# Redesigning a minibinder against ribosomal protein uL22

The target was large ribosomal subunit protein uL22 from Syntrophotalea carbinolica.

Target sequence: MEAKAKLRYVRLSPRKTRLVVDMVRGKKVQEALNILRFSPQKAASIVYQLVGSAVANAEQKGVADVDRLFIESISVDQGPVLKRFMPRAQGRATRIRKPTSHITVVLNEK

Starting binder sequence: QKKYDRAEELALKYADEQDNPDFRKDAKESFKRVKKEMKEDEEMNPAERKLQAIQIADVIRDLAEDNGVEITKEMFDELVKILAQPQ

Predicted structure:
């Protein structure tokens, strides 16, 4: 059985977010949650909660054994880039890009 | 759909109270995008809705800050409450 969760508009760059998701791709859900729980990166808290949401979706679909769930895929897509004005030393404002990320996780049973 | 309209209305009202048309424009454009994209994710569980609501509210807070507007904690919490509702 397959369960998905997606999170959009995460205020972290795709590069930084991918470092975190790469640590847990392919792992059993319990192992992934332990890794994320103790990881210091800002993205780890967000991915922890997203994986938890996917587990809840699997439970709603009637998964028989949560211990058999694993992260079949987890990916990061670039979301909208936020633009921000920042004063320059010469007083002229410049828009600075702030990237966002969309994260998709798919769980399955082994 | 109704929750995104309510959240937009709150943000635009706040922008009007702050007399900040640039924030108003940015907020309106952001909610237009959100309404289009979030139609595909109607089947979120409560925890998923809460997490998604926080991300959207944080984007609105960033837009306000970019335009010199401070979003109070009360305003942020209200946005999250509206966005986290099932509809």
């Amino acid at each position: 059985m397959e369960a998905k969760a997606k999170l959009r508009y995460v205020r972290l760059s795709p590069r930084k977010t991918r470092l975190v998701v790469d640590m847990v791709r392919g792992k059993k859900v319990q192992e992934a949650l332990n890794i994320l729980r103790f990881s210091p990166q800002k993205a780890a808290s967000i991915v922890y909660q997203l994986v938890g949401s996917a587990v809840a979706n699997a439970e709603q679909k009637g998964v028989a054994d949560v211990d058999r769930l694993f992260i079949e895929s987890i990916s990061v897509d670039q979301g909208p880039v936020l633009k921000r004005f920042m004063p320059r030393a010469q007083g002229r404002a410049t828009r600075i890009r702030k990237p966002t990320s969309h994260i998709t996780v798919v769980l399955n049973e082994k | 759909q109704k929750k995104y309209d309510r959240a937009e209305e709150l943000a635009l009202k706040y922008a009007d109270e702050q007399d900040n048309p640039d924030f108003r424009k940015d907020a309106k454009e952001s909610f237009k995008r959100v309404k289009k994209e979030m139609k595909e994710d109607e089947e979120m569980n409560p925890a998923e809705r809460k997490l998604q609501a926080i991300q959207i509210a944080d984007v609105i807070r960033d837009l306000a800050e970019d335009n010199g507007v401070e979003i109070t904690k009360e305003m942020f919490d209200e946005l999250v409450k509206i966005l986290a509702q099932p509809q």

All structures and outcomes here were computed rather than measured, so real binding may differ.

Trial 1. The replacement D41E, in the binder's loop between helices 2 and 3, scored level with the starting design. Aspartate had formed a salt bridge with target R8, whereas the longer glutamate found no lasting partner. Binder E40 settled against R8, perhaps compensating. The starting design remained the incumbent.

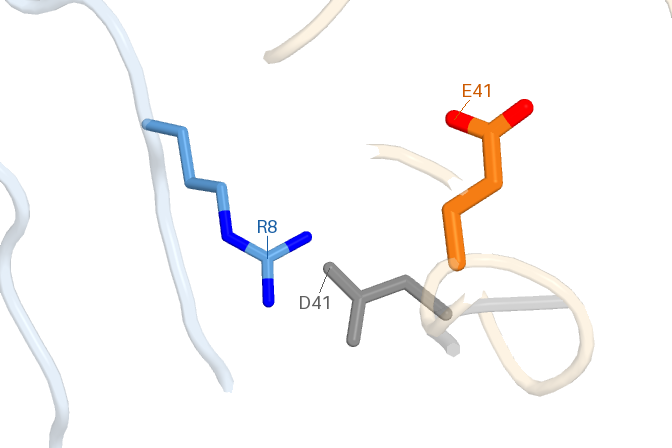
D41E beside target R8, with the old side chain in gray, the new one in orange and the target in blue. Throughout, dashed lines are the polar contacts of just the one model drawn; a bond that most other predictions lack is treated as absent in the text.

Trial 2. R33F, in binder helix 2, was predicted to be damaging and was dropped. Arginine had rested against target P80, but phenylalanine only grazed target Y9. The flexible arginine may have reached a surface that a rigid ring could not.

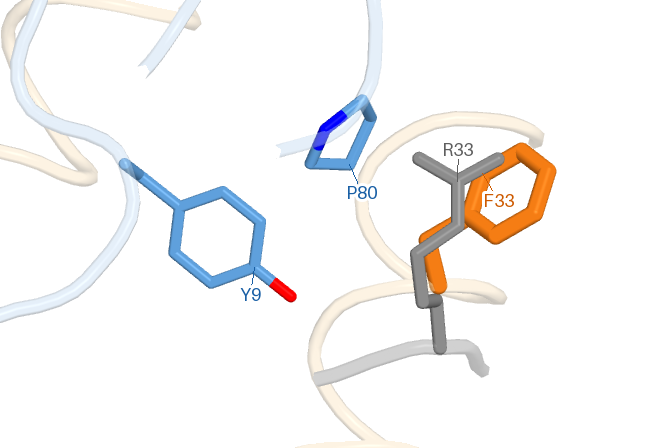
R33F with target Y9 and P80.

Trial 3. V34A, also in helix 2, was predicted to be tolerated but did not displace the incumbent. Alanine lay against target Y9 as valine had, suggesting that a small nonpolar side chain sufficed here.

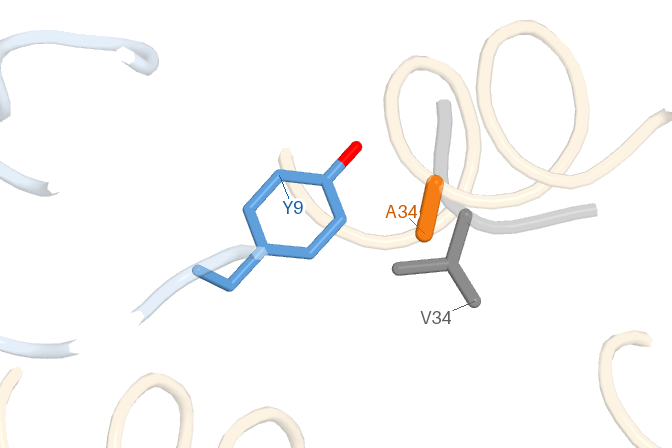
V34A next to target Y9.

Trial 4. Together, E37D in helix 2, E40H in the following loop and K73R in helix 4 scored above the incumbent, and all were kept. The shorter D37 gave up a backbone hydrogen bond to target R8, but preserved the hydrogen bond to target Y9 and added packing against it. H40 lost glutamate's faint touch on R8, and neither residue at binder position 73 engaged the target. A closer fit to Y9 is a plausible cause, though this trial did not isolate it.

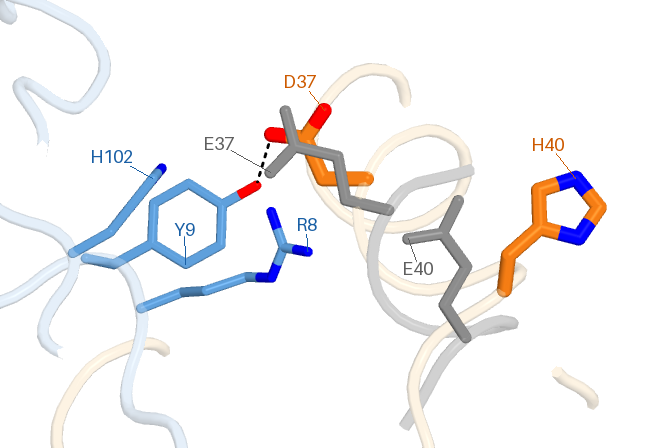
E37D and E40H with target R8, Y9 and H102.

Trial 5. With K39A, at the end of helix 2, the design was predicted to bind better and became the incumbent. Neither lysine nor alanine held a contact with the target, although binder D58 now leaned on target R11. The effect was presumably indirect, perhaps through alanine's preference for helices or less positive charge near a basic target.

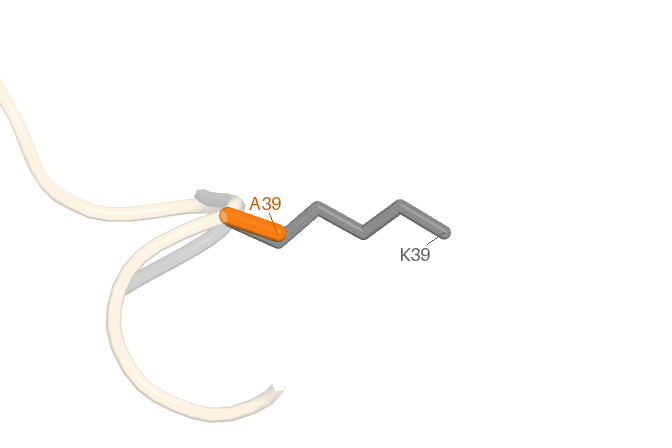
K39A, with no target residue near enough to draw.

Trial 6. The combination of D37E in helix 2 with Q52N and D58N in helix 3 scored far below the incumbent and was discarded. E37 held on to target Y9 and also reached target P80 and H102. N52 hydrogen-bonded to the backbone of target K6 and R8 but no longer packed against R8, while neutral N58 lost the salt bridge to target R11. Hydrogen bonds from binder N45 to target S53 and from binder E48 to target N57 also disappeared. Shortening residue 52 may have shifted the binder, but the blame cannot be assigned to one replacement.

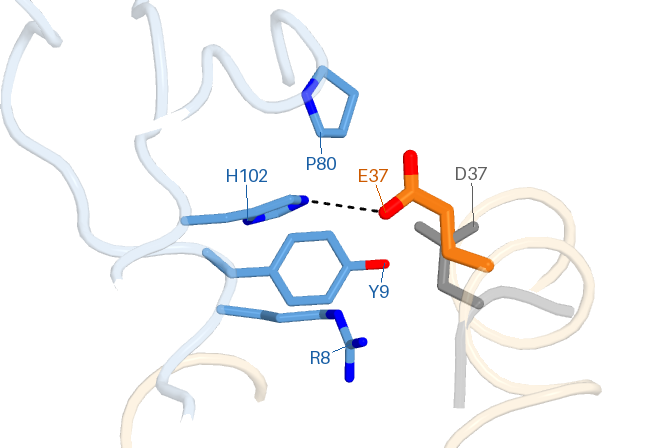
D37E among target R8, Y9, P80 and H102.

Trial 7. D41E and E43N in the loop, with A47L in helix 3, were inferior by the score and were not kept. E41 lost the salt bridge to target R8, position 43 stayed out of contact, and L47 merely brushed target S53 and A56, little more than alanine had done. Binder D58 and V59 also let go of target R11. The lost charge pairs may have contributed.

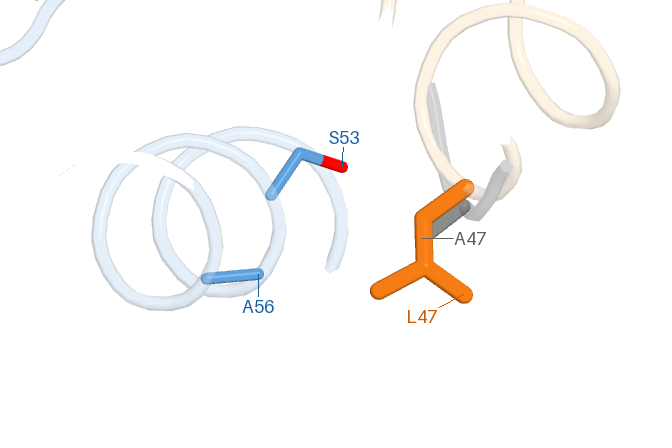
A47L near target S53 and A56.

Trial 8. Q55H, in helix 3, scored about even with the incumbent, which stayed. Glutamine had lain against target L7 and Y9, while histidine met target L7, V10 and I46. Binder M38 and I56 gained contact with Y9 as binder D58 and V59 left target R11, so gains and losses may have cancelled.

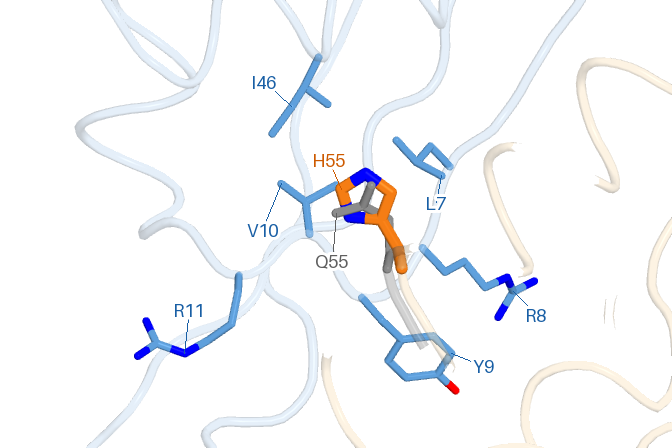
Q55H with target L7, Y9, V10, I46 and their neighbors.

Trial 9. D41E, now alone on the current incumbent, was predicted to bind worse and was set aside. This time glutamate preserved the salt bridge to target R8, so the local contacts did not explain the decline. Binder D58 and V59 parted from target R11, but that had happened without a net penalty in trial 8.

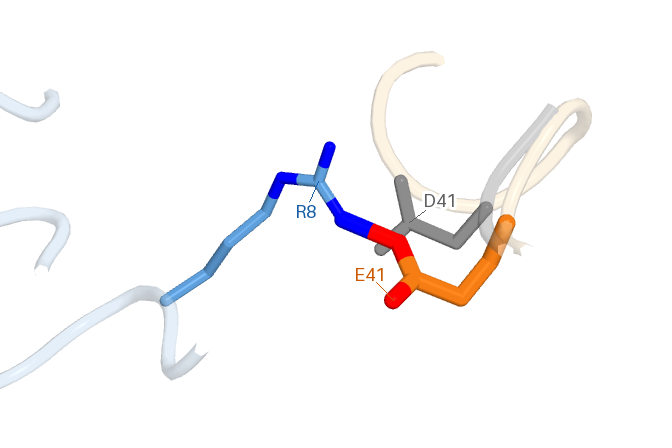
D41E alongside target R8.

Trial 10. S30F in helix 2, E42H in the loop and Q55A in helix 3 were slightly superior by the score, and all entered the incumbent. Where serine had made no lasting contact, F30 packed against target Y9. The previously unengaged position 42 now skimmed target K4, A5 and K6, and A55 traded target L7 and Y9 for V10. Binder V59 moved from target R11 to Y9, and binder D58 lost its bridge to R11. More nonpolar cover around the tyrosine may have helped, though the replacements were only scored together.

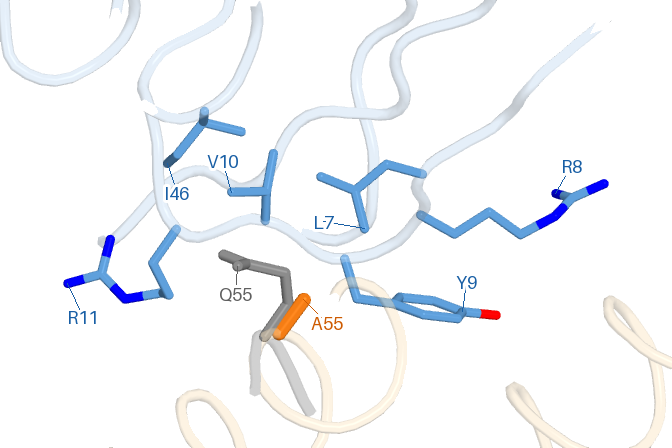
Q55A with target residues L7 through R11 and I46.

Trial 11. D66Y, in helix 3, left the score essentially unchanged and was not adopted. Aspartate had touched target R84 and formed a salt bridge with target K98. Tyrosine spread across both and target L82, adding a backbone hydrogen bond to R84. Broader packing apparently made up for the missing charge pair.

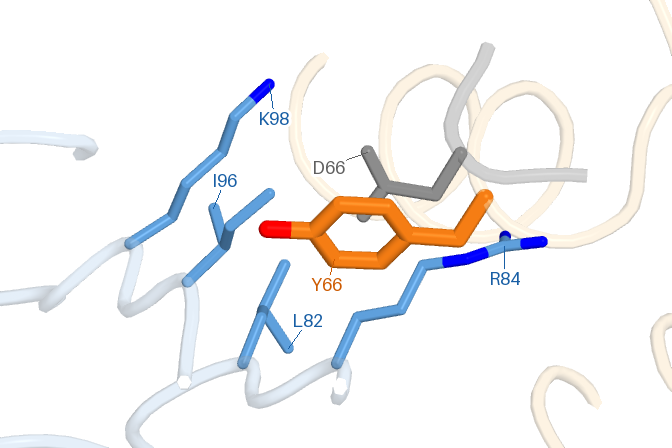
D66Y against target L82, R84, I96 and K98.

Trial 12. K25A in helix 2, A47L in helix 3 and T72S in a loop were predicted to be tolerated, leaving the incumbent in place. Binder positions 25 and 72 had no stable target partner before or after. L47 made fuller contact with target S53 than alanine had, but losses elsewhere, including binder L51 against target L50, may have offset it.

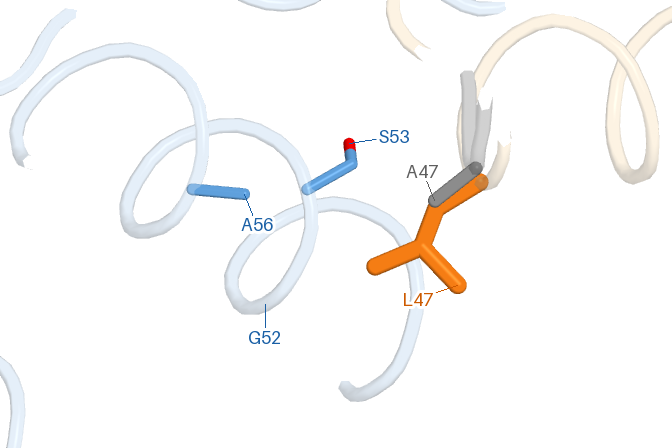
A47L beside target G52, S53 and A56.

Trial 13. K28R, in helix 2, scored on a par with the incumbent and was not retained. The charge was conserved, and neither side chain engaged the target. Binder D41 lost its salt bridge to target R8 while binder D26 gained one to target R84, suggesting that the R8 bridge was not indispensable.

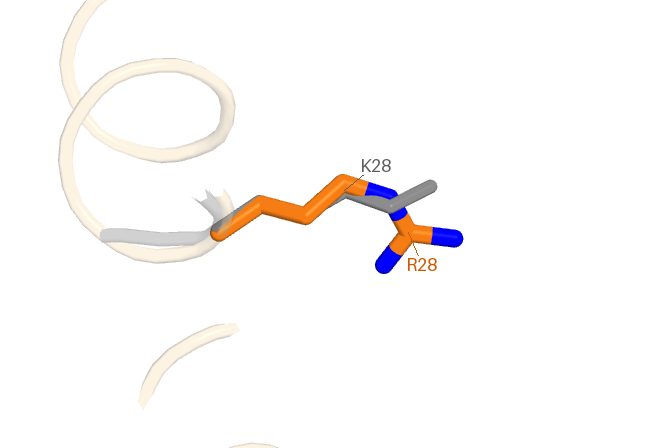
K28R, with no target residue within drawing range.

Trial 14. E48Y, in helix 3, scored below the incumbent and was rejected. Glutamate had rested on target A5 and hydrogen-bonded to both target N57 and the backbone of target K6. Tyrosine kept the backbone bond and packed against target K6, L7 and L50, but lost A5 and N57. Farther along the helix, binder D66 left target R84 and K98, hinting that the bulky ring had altered how the helix sat.

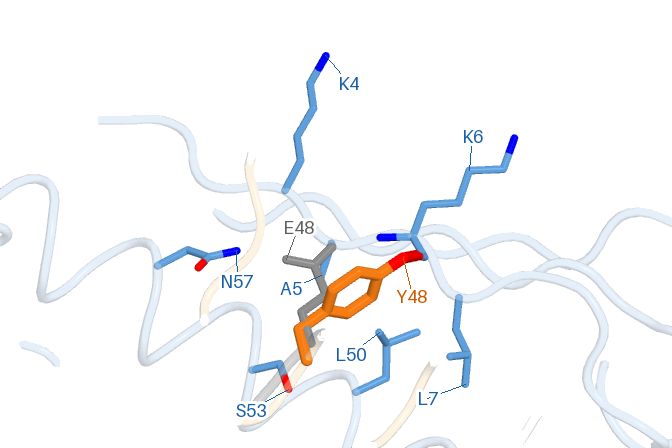
E48Y among target residues including A5, K6, L7, L50 and N57.

Trial 15. D37E in helix 2, A47Q in helix 3 and R73K in helix 4 scored much the same as the incumbent, which stood. E37 kept aspartate's hydrogen bond and packing with target Y9, Q47 firmed up a faint contact with target S53, and position 73 remained unengaged. Two replacements from trial 4 were thus reversed at no evident cost, which cautions against crediting D37 for that earlier gain.

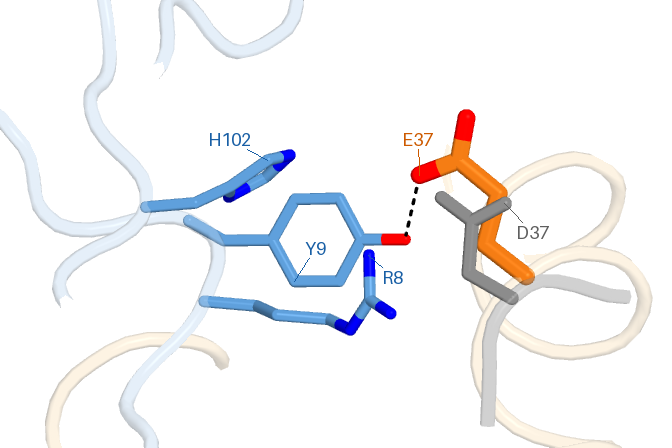
D37E with target R8, Y9 and H102.

The best design came from trial 10 and carried S30F, E37D, K39A, E40H, E42H, Q55A and K73R. It scored far above the start, and its interface was predicted with confidence.

Final binder sequence: QKKYDRAEELALKYADEQDNPDFRKDAKEFFKRVKKDMAHDHEMNPAERKLQAIAIADVIRDLAEDNGVEITREMFDELVKILAQPQ

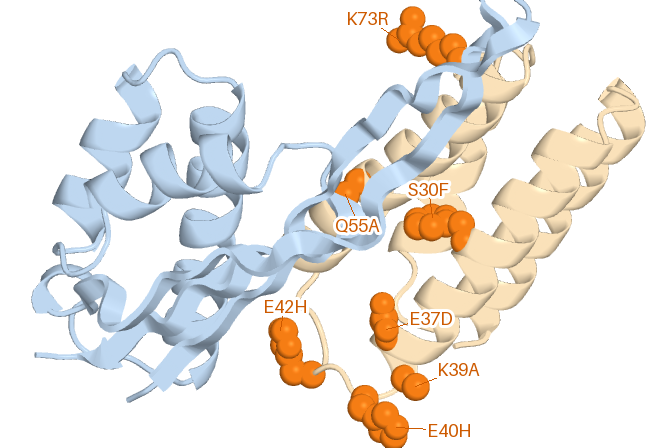
The final complex, with the target in pale blue, the binder in pale orange and side chains that differ from the start as orange spheres.

The predictions favored a binder that covered the target strand around L7, R8 and Y9 with nonpolar side chains and hydrogen bonds. Binder F30, V34 and V59 surrounded target Y9, with alanine also sufficient at 34 and either aspartate or glutamate at 37 supplying a hydrogen bond. Binder L51 covered target L7, Q49 and L50, and the small A55 met target V10. The binder's polar N45, E48 and Q52 bonded to the target backbone, with N45 and E48 also holding target N57. Binder acids D41, D62 and D66 paired with target R8, R11 and K98, respectively, although tyrosine served about as well at 66.

The predictions disfavored phenylalanine in place of binder R33, tyrosine in place of E48 and, most strongly, the combination containing Q52N and D58N. Lengthening D41 to glutamate never helped. They did favor alanine over lysine at binder position 39, a reminder that residues outside the contact surface can also matter.